Engineer: The target is an AAA family ATPase from Succinimonas, possibly a single domain of it: MRILLITRGLPGSGKSTWIREHHLESYTISPDRLRLMFSAPLMDTAGKIGISQKVNRLVFECFDEMLENRISRGDFTVVDACHVKTQDYIRYRHLAKERRYRVLMADFSDVPLEECLRRNQERPPLEAVPEREILRMHRNLLKCEVPSCIRIFSHNEEIII

The starting design is a 63-residue minibinder: MTELEKKKEKAFNLVYLSDINKGIDQDETIDIMLNGVGISEITLIQVVADYNDYRIRKEYESQ

What does the site look like?

Analyst: The target offers a hydrophobic patch of Ile3, Leu5, Leu24, Phe76 and Phe153, flanked by charged residues. The binder's third helix lies on that patch, its second meets the target's Arg102 and Arg151, and its first touches Met1. Nothing here is measured: every structure and every effect on binding is a model's prediction.

Engineer: In the first trial, how does I42Y compare with the starting design?

Analyst: Its predicted affinity falls short. The binder's Ile42, in the third helix, rests against the target's Trp18 and His22, and its backbone hydrogen-bonds to Glu157. Tyrosine touches His22 and Glu157 but gives up Trp18 and that bond. The ring may be too bulky here. The starting design remains the working design.

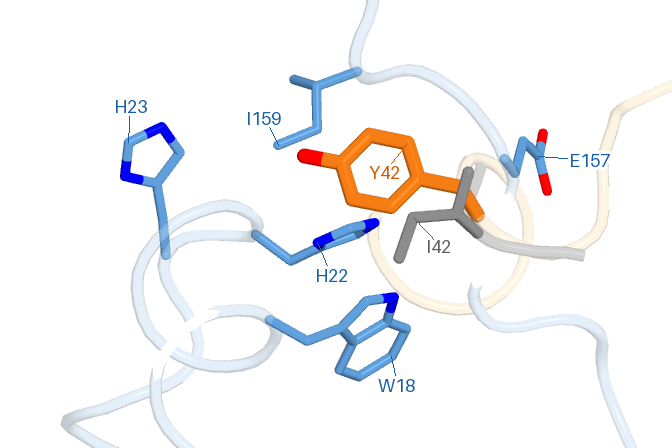
I42Y near the target's Trp18, His22 and Glu157, with the old side chain gray, the new one orange and target residues blue. Throughout, dashed lines are the polar contacts of just the one model drawn; the text goes by what most predictions agree on, which may be fewer bonds.

Engineer: Is the effect of I30E positive, negative or null?

Analyst: Negative, as modelled. The binder's Ile30, in the second helix, lies against the target's Arg151. Glutamate forms salt bridges with Arg102 and Arg151, but the binder's Asp31 loses its own bridge to Arg151, and Val15 and Asp19 leave the target's Met1. Nonpolar packing seems more useful here than another charge.

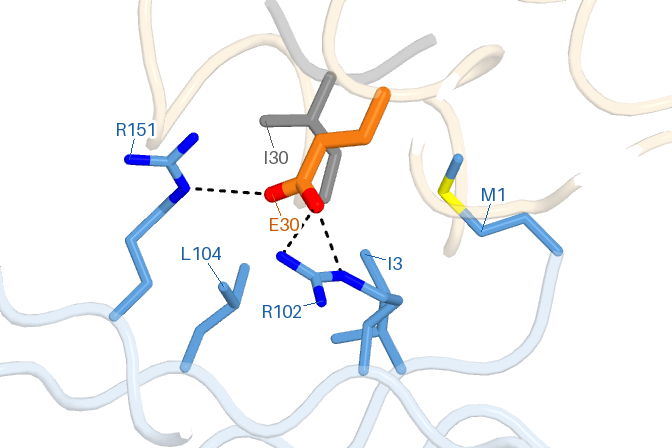
I30E with the target's Ile3, Arg102 and Arg151.

Engineer: True or false: D27F would cost the binder some binding.

Analyst: True, a loss is predicted. The binder's Asp27, also in the second helix, forms a salt bridge with the target's Arg102. Phenylalanine spreads over Arg100, Tyr101 and Arg102 but cannot pair with a charge, and the binder's Asp31 bridge goes too. The added surface apparently does not repay those losses.

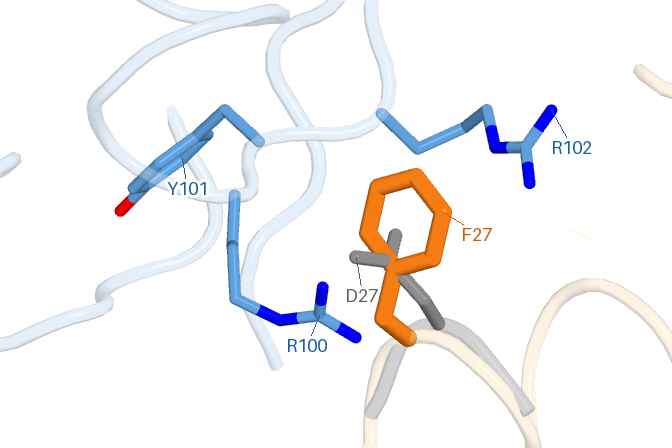
D27F by the target's Arg100, Tyr101 and Arg102, with the old binder laid onto the new pose.

Engineer: How does a variant with D19G, E41K and V48L compare?

Analyst: Its expected affinity closely matches the working design's, so it is not adopted. Glycine drops the binder's Asp19 hydrogen bond to the target's Met1 backbone. Lys41 removes a like-charge clash with the target's Glu157, but loses hydrogen bonds to it and Ser154. Leu48 keeps valine's contacts with the target's Ile3 and Phe76. Gains and losses may cancel.

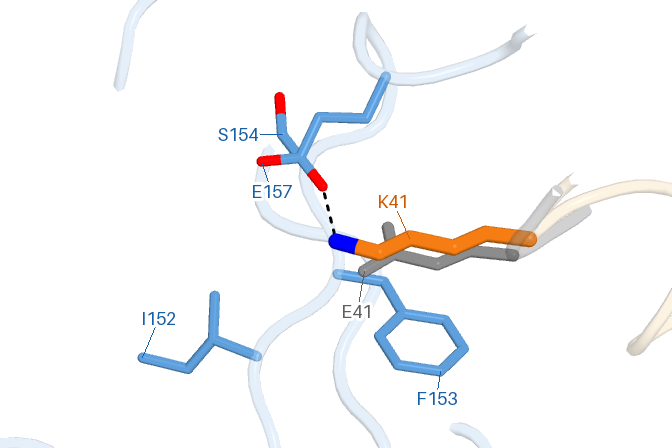
E41K beside the target's Phe153, Ser154 and Glu157.

Engineer: What is the net effect of T29D, A49L and I56P?

Analyst: Strongly negative in the prediction. The binder's Asp29 loses threonine's contact with the target's Met1, while Leu49 still meets Tyr27 and Phe76. Pro56 replaces an isoleucine that only grazes the target's Asp75, and proline could distort the third helix. The whole binder shifts, and no single replacement can be blamed.

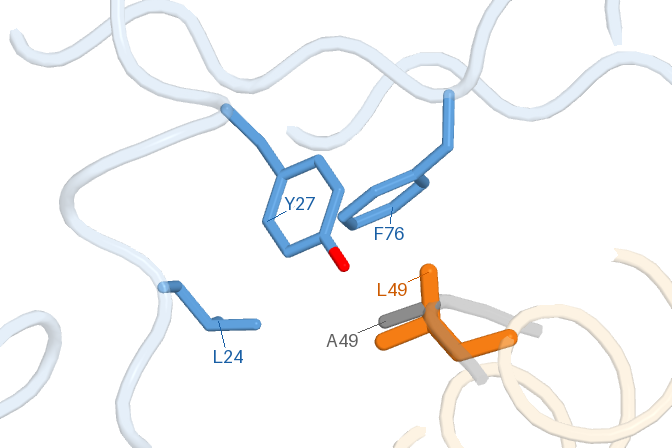
A49L facing the target's Leu24, Tyr27 and Phe76.

Engineer: True or false: S18Q, K22P and I42T together would weaken binding.

Analyst: False; predicted binding improves, and this becomes the working design. In the first helix, the binder's Ser18 hardly reaches the target's Met1, whereas the longer glutamine lies against it and hydrogen-bonds to its backbone. Pro22, in a loop, only brushes the target's Arg100, as lysine does. Thr42 keeps the target's His22 but loses Trp18 and the Glu157 bond, so those same losses alone probably do not explain I42Y. Gln18 is a plausible contributor, but the credit cannot be divided.

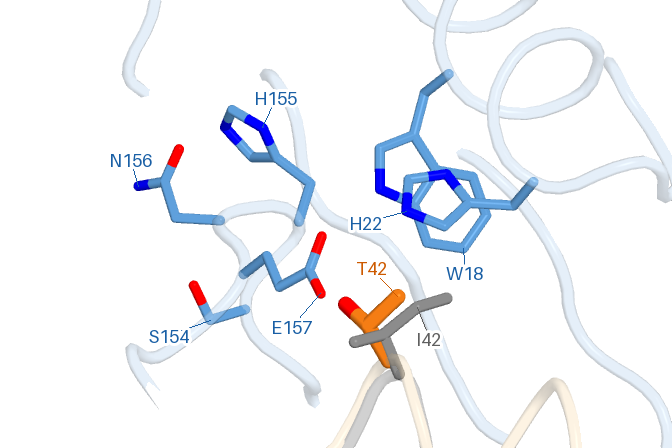
I42T near the target's Trp18, His22 and Glu157.

Engineer: How does D53E measure up against that new working design?

Analyst: It falls far short in predicted affinity. The binder's Asp53, in the third helix, both touches and hydrogen-bonds to the target's Tyr27. Glutamate keeps the bond but loses the packing, and the binder's distant Gln18 leaves the target's Met1. The extra methylene may nudge the binder out of place, though the local change hardly explains so large a drop.

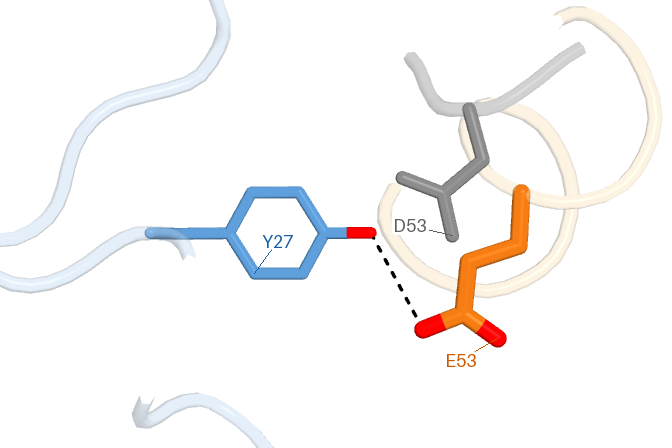
D53E beside the target's Tyr27.

Engineer: Does E41Y have a positive, negative or null effect?

Analyst: Positive, by prediction, and it is carried forward. The binder's Glu41, early in the third helix, touches the target's Phe153 and hydrogen-bonds to the Ser154 backbone. Tyrosine trades that bond for packing across Leu104, Arg151, Phe153 and Glu157. Since the earlier variant with lysine, which also removes the acid, shows no gain, the ring's broad contact is the likelier reason.

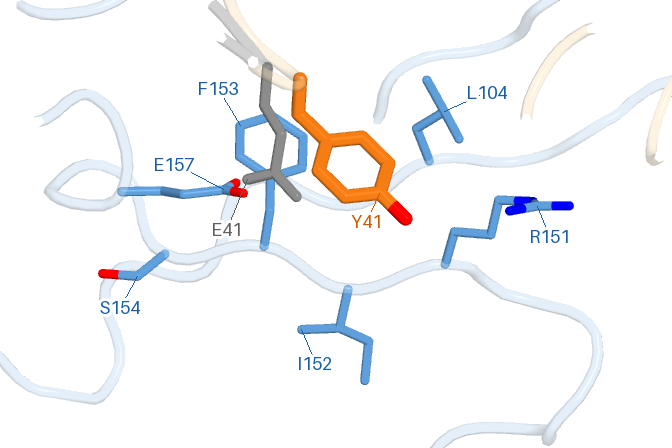
E41Y among the target's Leu104, Arg151, Phe153 and Glu157.

Engineer: True or false: A49L on its own would cost binding.

Analyst: True, modelled binding weakens. The binder's Ala49 already meets the target's Tyr27 and Phe76, and leucine finds no new partner. Meanwhile the binder's Ile45 loses the target's Leu24, and Val15 loses Met1. Leucine probably wedges a snug interface apart, which also fits the earlier trial containing it.

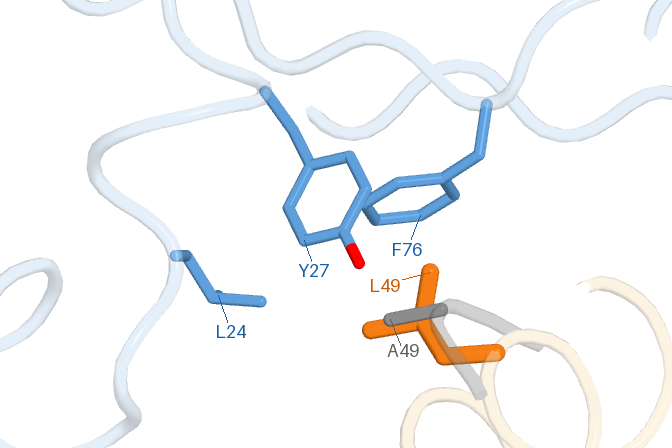
A49L alone, against the target's Leu24, Tyr27 and Phe76.

Engineer: Where does R55Y stand against the working design?

Analyst: Below it in expected affinity. The binder's Arg55, late in the third helix, forms a salt bridge with the target's Asp75. Tyrosine makes no lasting contact, and nothing else changes, which points to the lost charge pair.

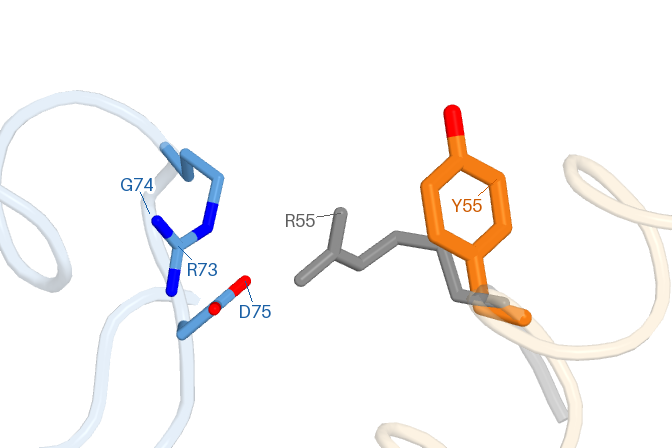
R55Y near the target's Arg73, Gly74 and Asp75.

Engineer: Is K10E positive, negative or null?

Analyst: Essentially null, as computed, so the binder keeps Lys10. Neither lysine nor glutamate at this first-helix position has a steady partner on the target, which is probably why reversing the charge matters so little.

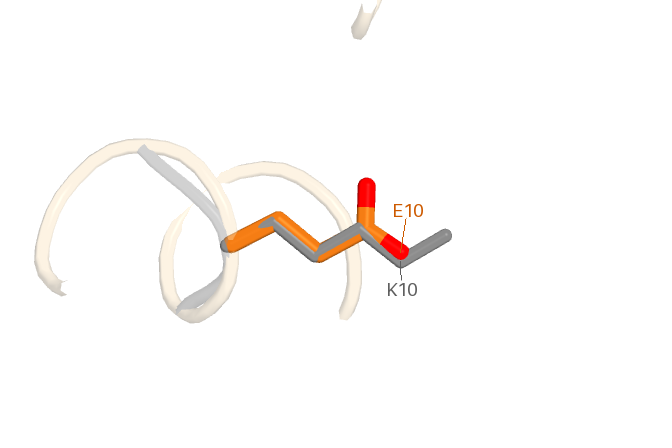
K10E, with no target residue close enough to be drawn.

Engineer: True or false: I45V would sacrifice some binding.

Analyst: False; predicted binding is about the same, and Ile45 stays. This binder residue sits on the hydrophobic patch, touching the target's Leu5, Leu24, Phe76 and Phe153. The shorter valine loses only Phe153. The binder's Ser40 gains contacts with the target's Glu157 and Glu158, which may compensate.

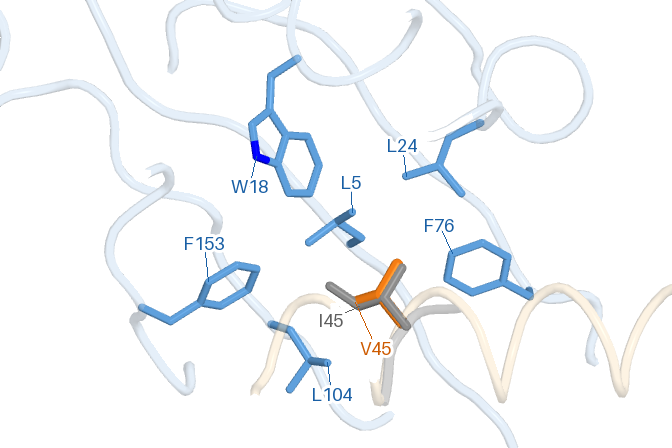
I45V over the target's Leu5, Leu24, Phe76 and Phe153.

Engineer: How does the combination of P22A, I30S and D31A compare?

Analyst: Its modelled affinity is much lower. The binder's Ala22, like proline, only skims the target's Arg100. Ile30 now nestles among the target's Met1, Ile3, Arg102 and Arg151, whereas serine scarcely reaches Met1. Ala31 forfeits the salt bridge to Arg151. New backbone hydrogen bonds to the target's Ile159 and Ile161 do not rescue it. The second helix seems to lose its grip, though the replacements cannot be separated.

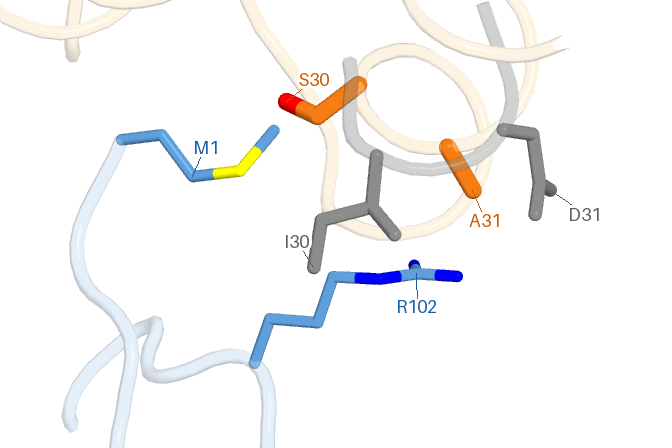
I30S and D31A near the target's Met1 and Arg102, with the old binder laid onto the new pose.

Engineer: Which way do S40N, Q46M and R55Q together move affinity?

Analyst: Down, in the prediction. The binder's loop residue Asn40 goes beyond serine, touching the target's Glu157 and Ile160 and hydrogen-bonding to the Glu158 backbone. Met46, like glutamine, stays marginal to the target's His22. Gln55 loses the bridge to the target's Asp75. That echoes R55Y and makes it a suspect, without isolating it.

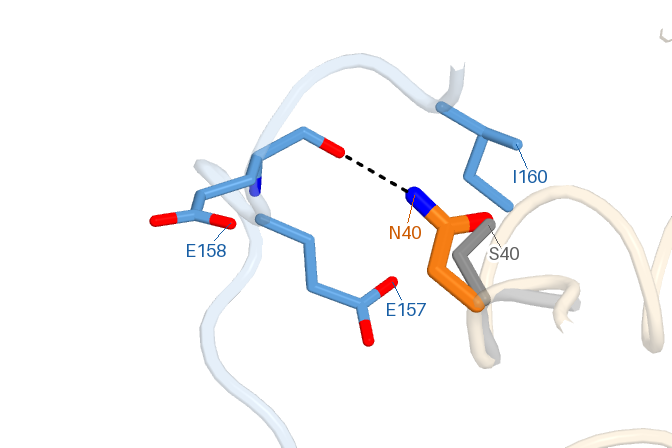
S40N beside the target's Glu157, Glu158 and Ile160.

Engineer: True or false: V15T, P22A and D31W would cost binding.

Analyst: True, with a large predicted loss. No reliable pose emerges, so the new contacts are unknown. In the working design, the binder's Val15 touches the target's Met1, Pro22 grazes Arg100, and Asp31 pairs with Arg151. Threonine adds polarity, alanine frees the loop, and tryptophan swaps charge for bulk. Any of these could contribute.

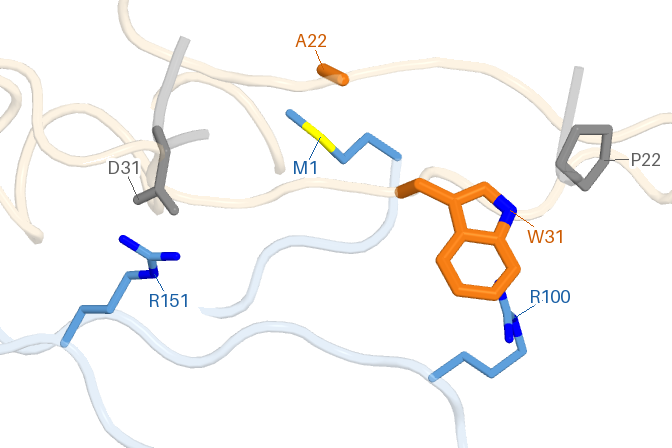
D31W and P22A with the target's Met1, Arg100 and Arg151, the variant laid onto the earlier design's pose.

Engineer: How does V48P fare against the working design?

Analyst: It falls short in computed affinity. Proline keeps the binder's Val48 contacts with the target's Ile3 and Phe76, but it has no amide hydrogen to donate within the helix. A resulting distortion might explain why the binder's Gln18 and Gln26 lose hydrogen bonds to the target's Met1 and Arg2.

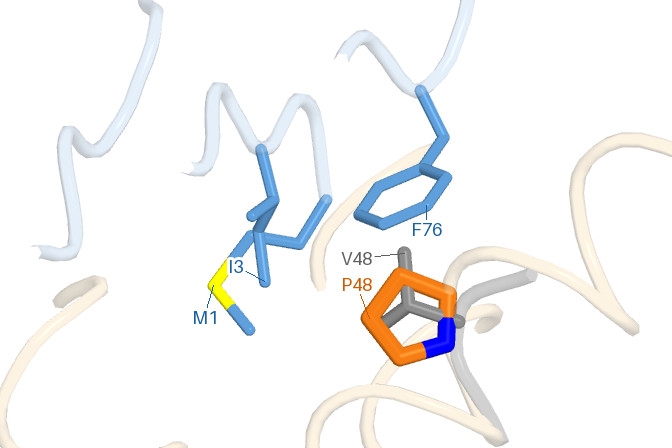
V48P beside the target's Met1, Ile3 and Phe76.

Engineer: And is V48F positive, negative or null?

Analyst: Negative, as predicted. Phenylalanine adds the target's Met1 and Leu104 to valine's contacts, yet the binder's Gln18 and Gln26 lose those same hydrogen bonds. Leucine appears tolerated here in combination, so a rigid ring may be more than the space accepts.

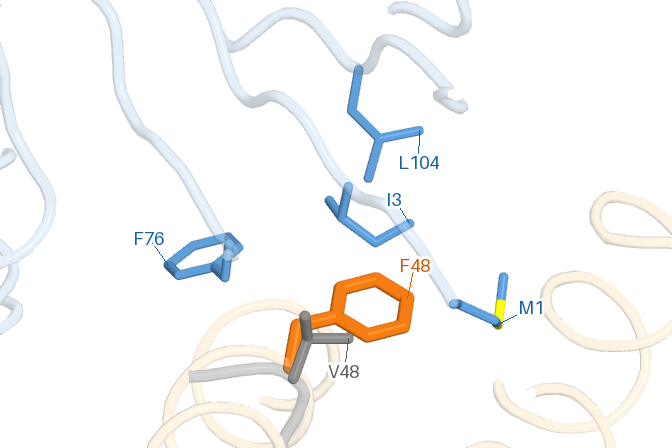
V48F among the target's Met1, Ile3, Phe76 and Leu104.

Engineer: Which design comes out best overall?

Analyst: The one carrying S18Q, K22P, E41Y and I42T. Its predicted binding is far better than the starting design's, and its interface is modelled with confidence. The sequence is: MTELEKKKEKAFNLVYLQDINPGIDQDETIDIMLNGVGISYTTLIQVVADYNDYRIRKEYESQ

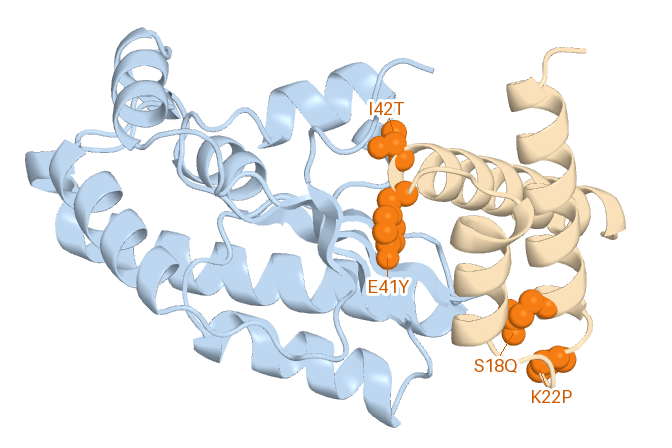
The final complex, with the target pale blue, the binder pale orange and side chains that differ from the start as orange spheres.

Engineer: So what does this target want from a binder?

Analyst: The predictions favor closely fitted nonpolar residues along the binder's third helix: isoleucine or valine at 45, a modest aliphatic side chain at 48, and alanine at 49, all around the target's Phe76. Tyrosine at 41 extends that surface over the target's Leu104 and Phe153, and the binder's Ile30 adds packing from the second helix.

Around this core, they favor the binder's Asp27 and Asp31 facing the target's Arg102 and Arg151, Arg55 facing Asp75, and the short Asp53 facing Tyr27. The binder's Gln18, Asp19, Gln26 and Asn52 supply hydrogen bonds to the target's backbone in the best design, though none is tested alone.

They disfavor aromatic rings at binder positions 42 and 48, leucine at 49, glutamate at 30 or 53, proline within the third helix, and giving up the salt bridges at 27 and 55. A replacement that adds contacts locally can still lower predicted affinity when contacts elsewhere come undone.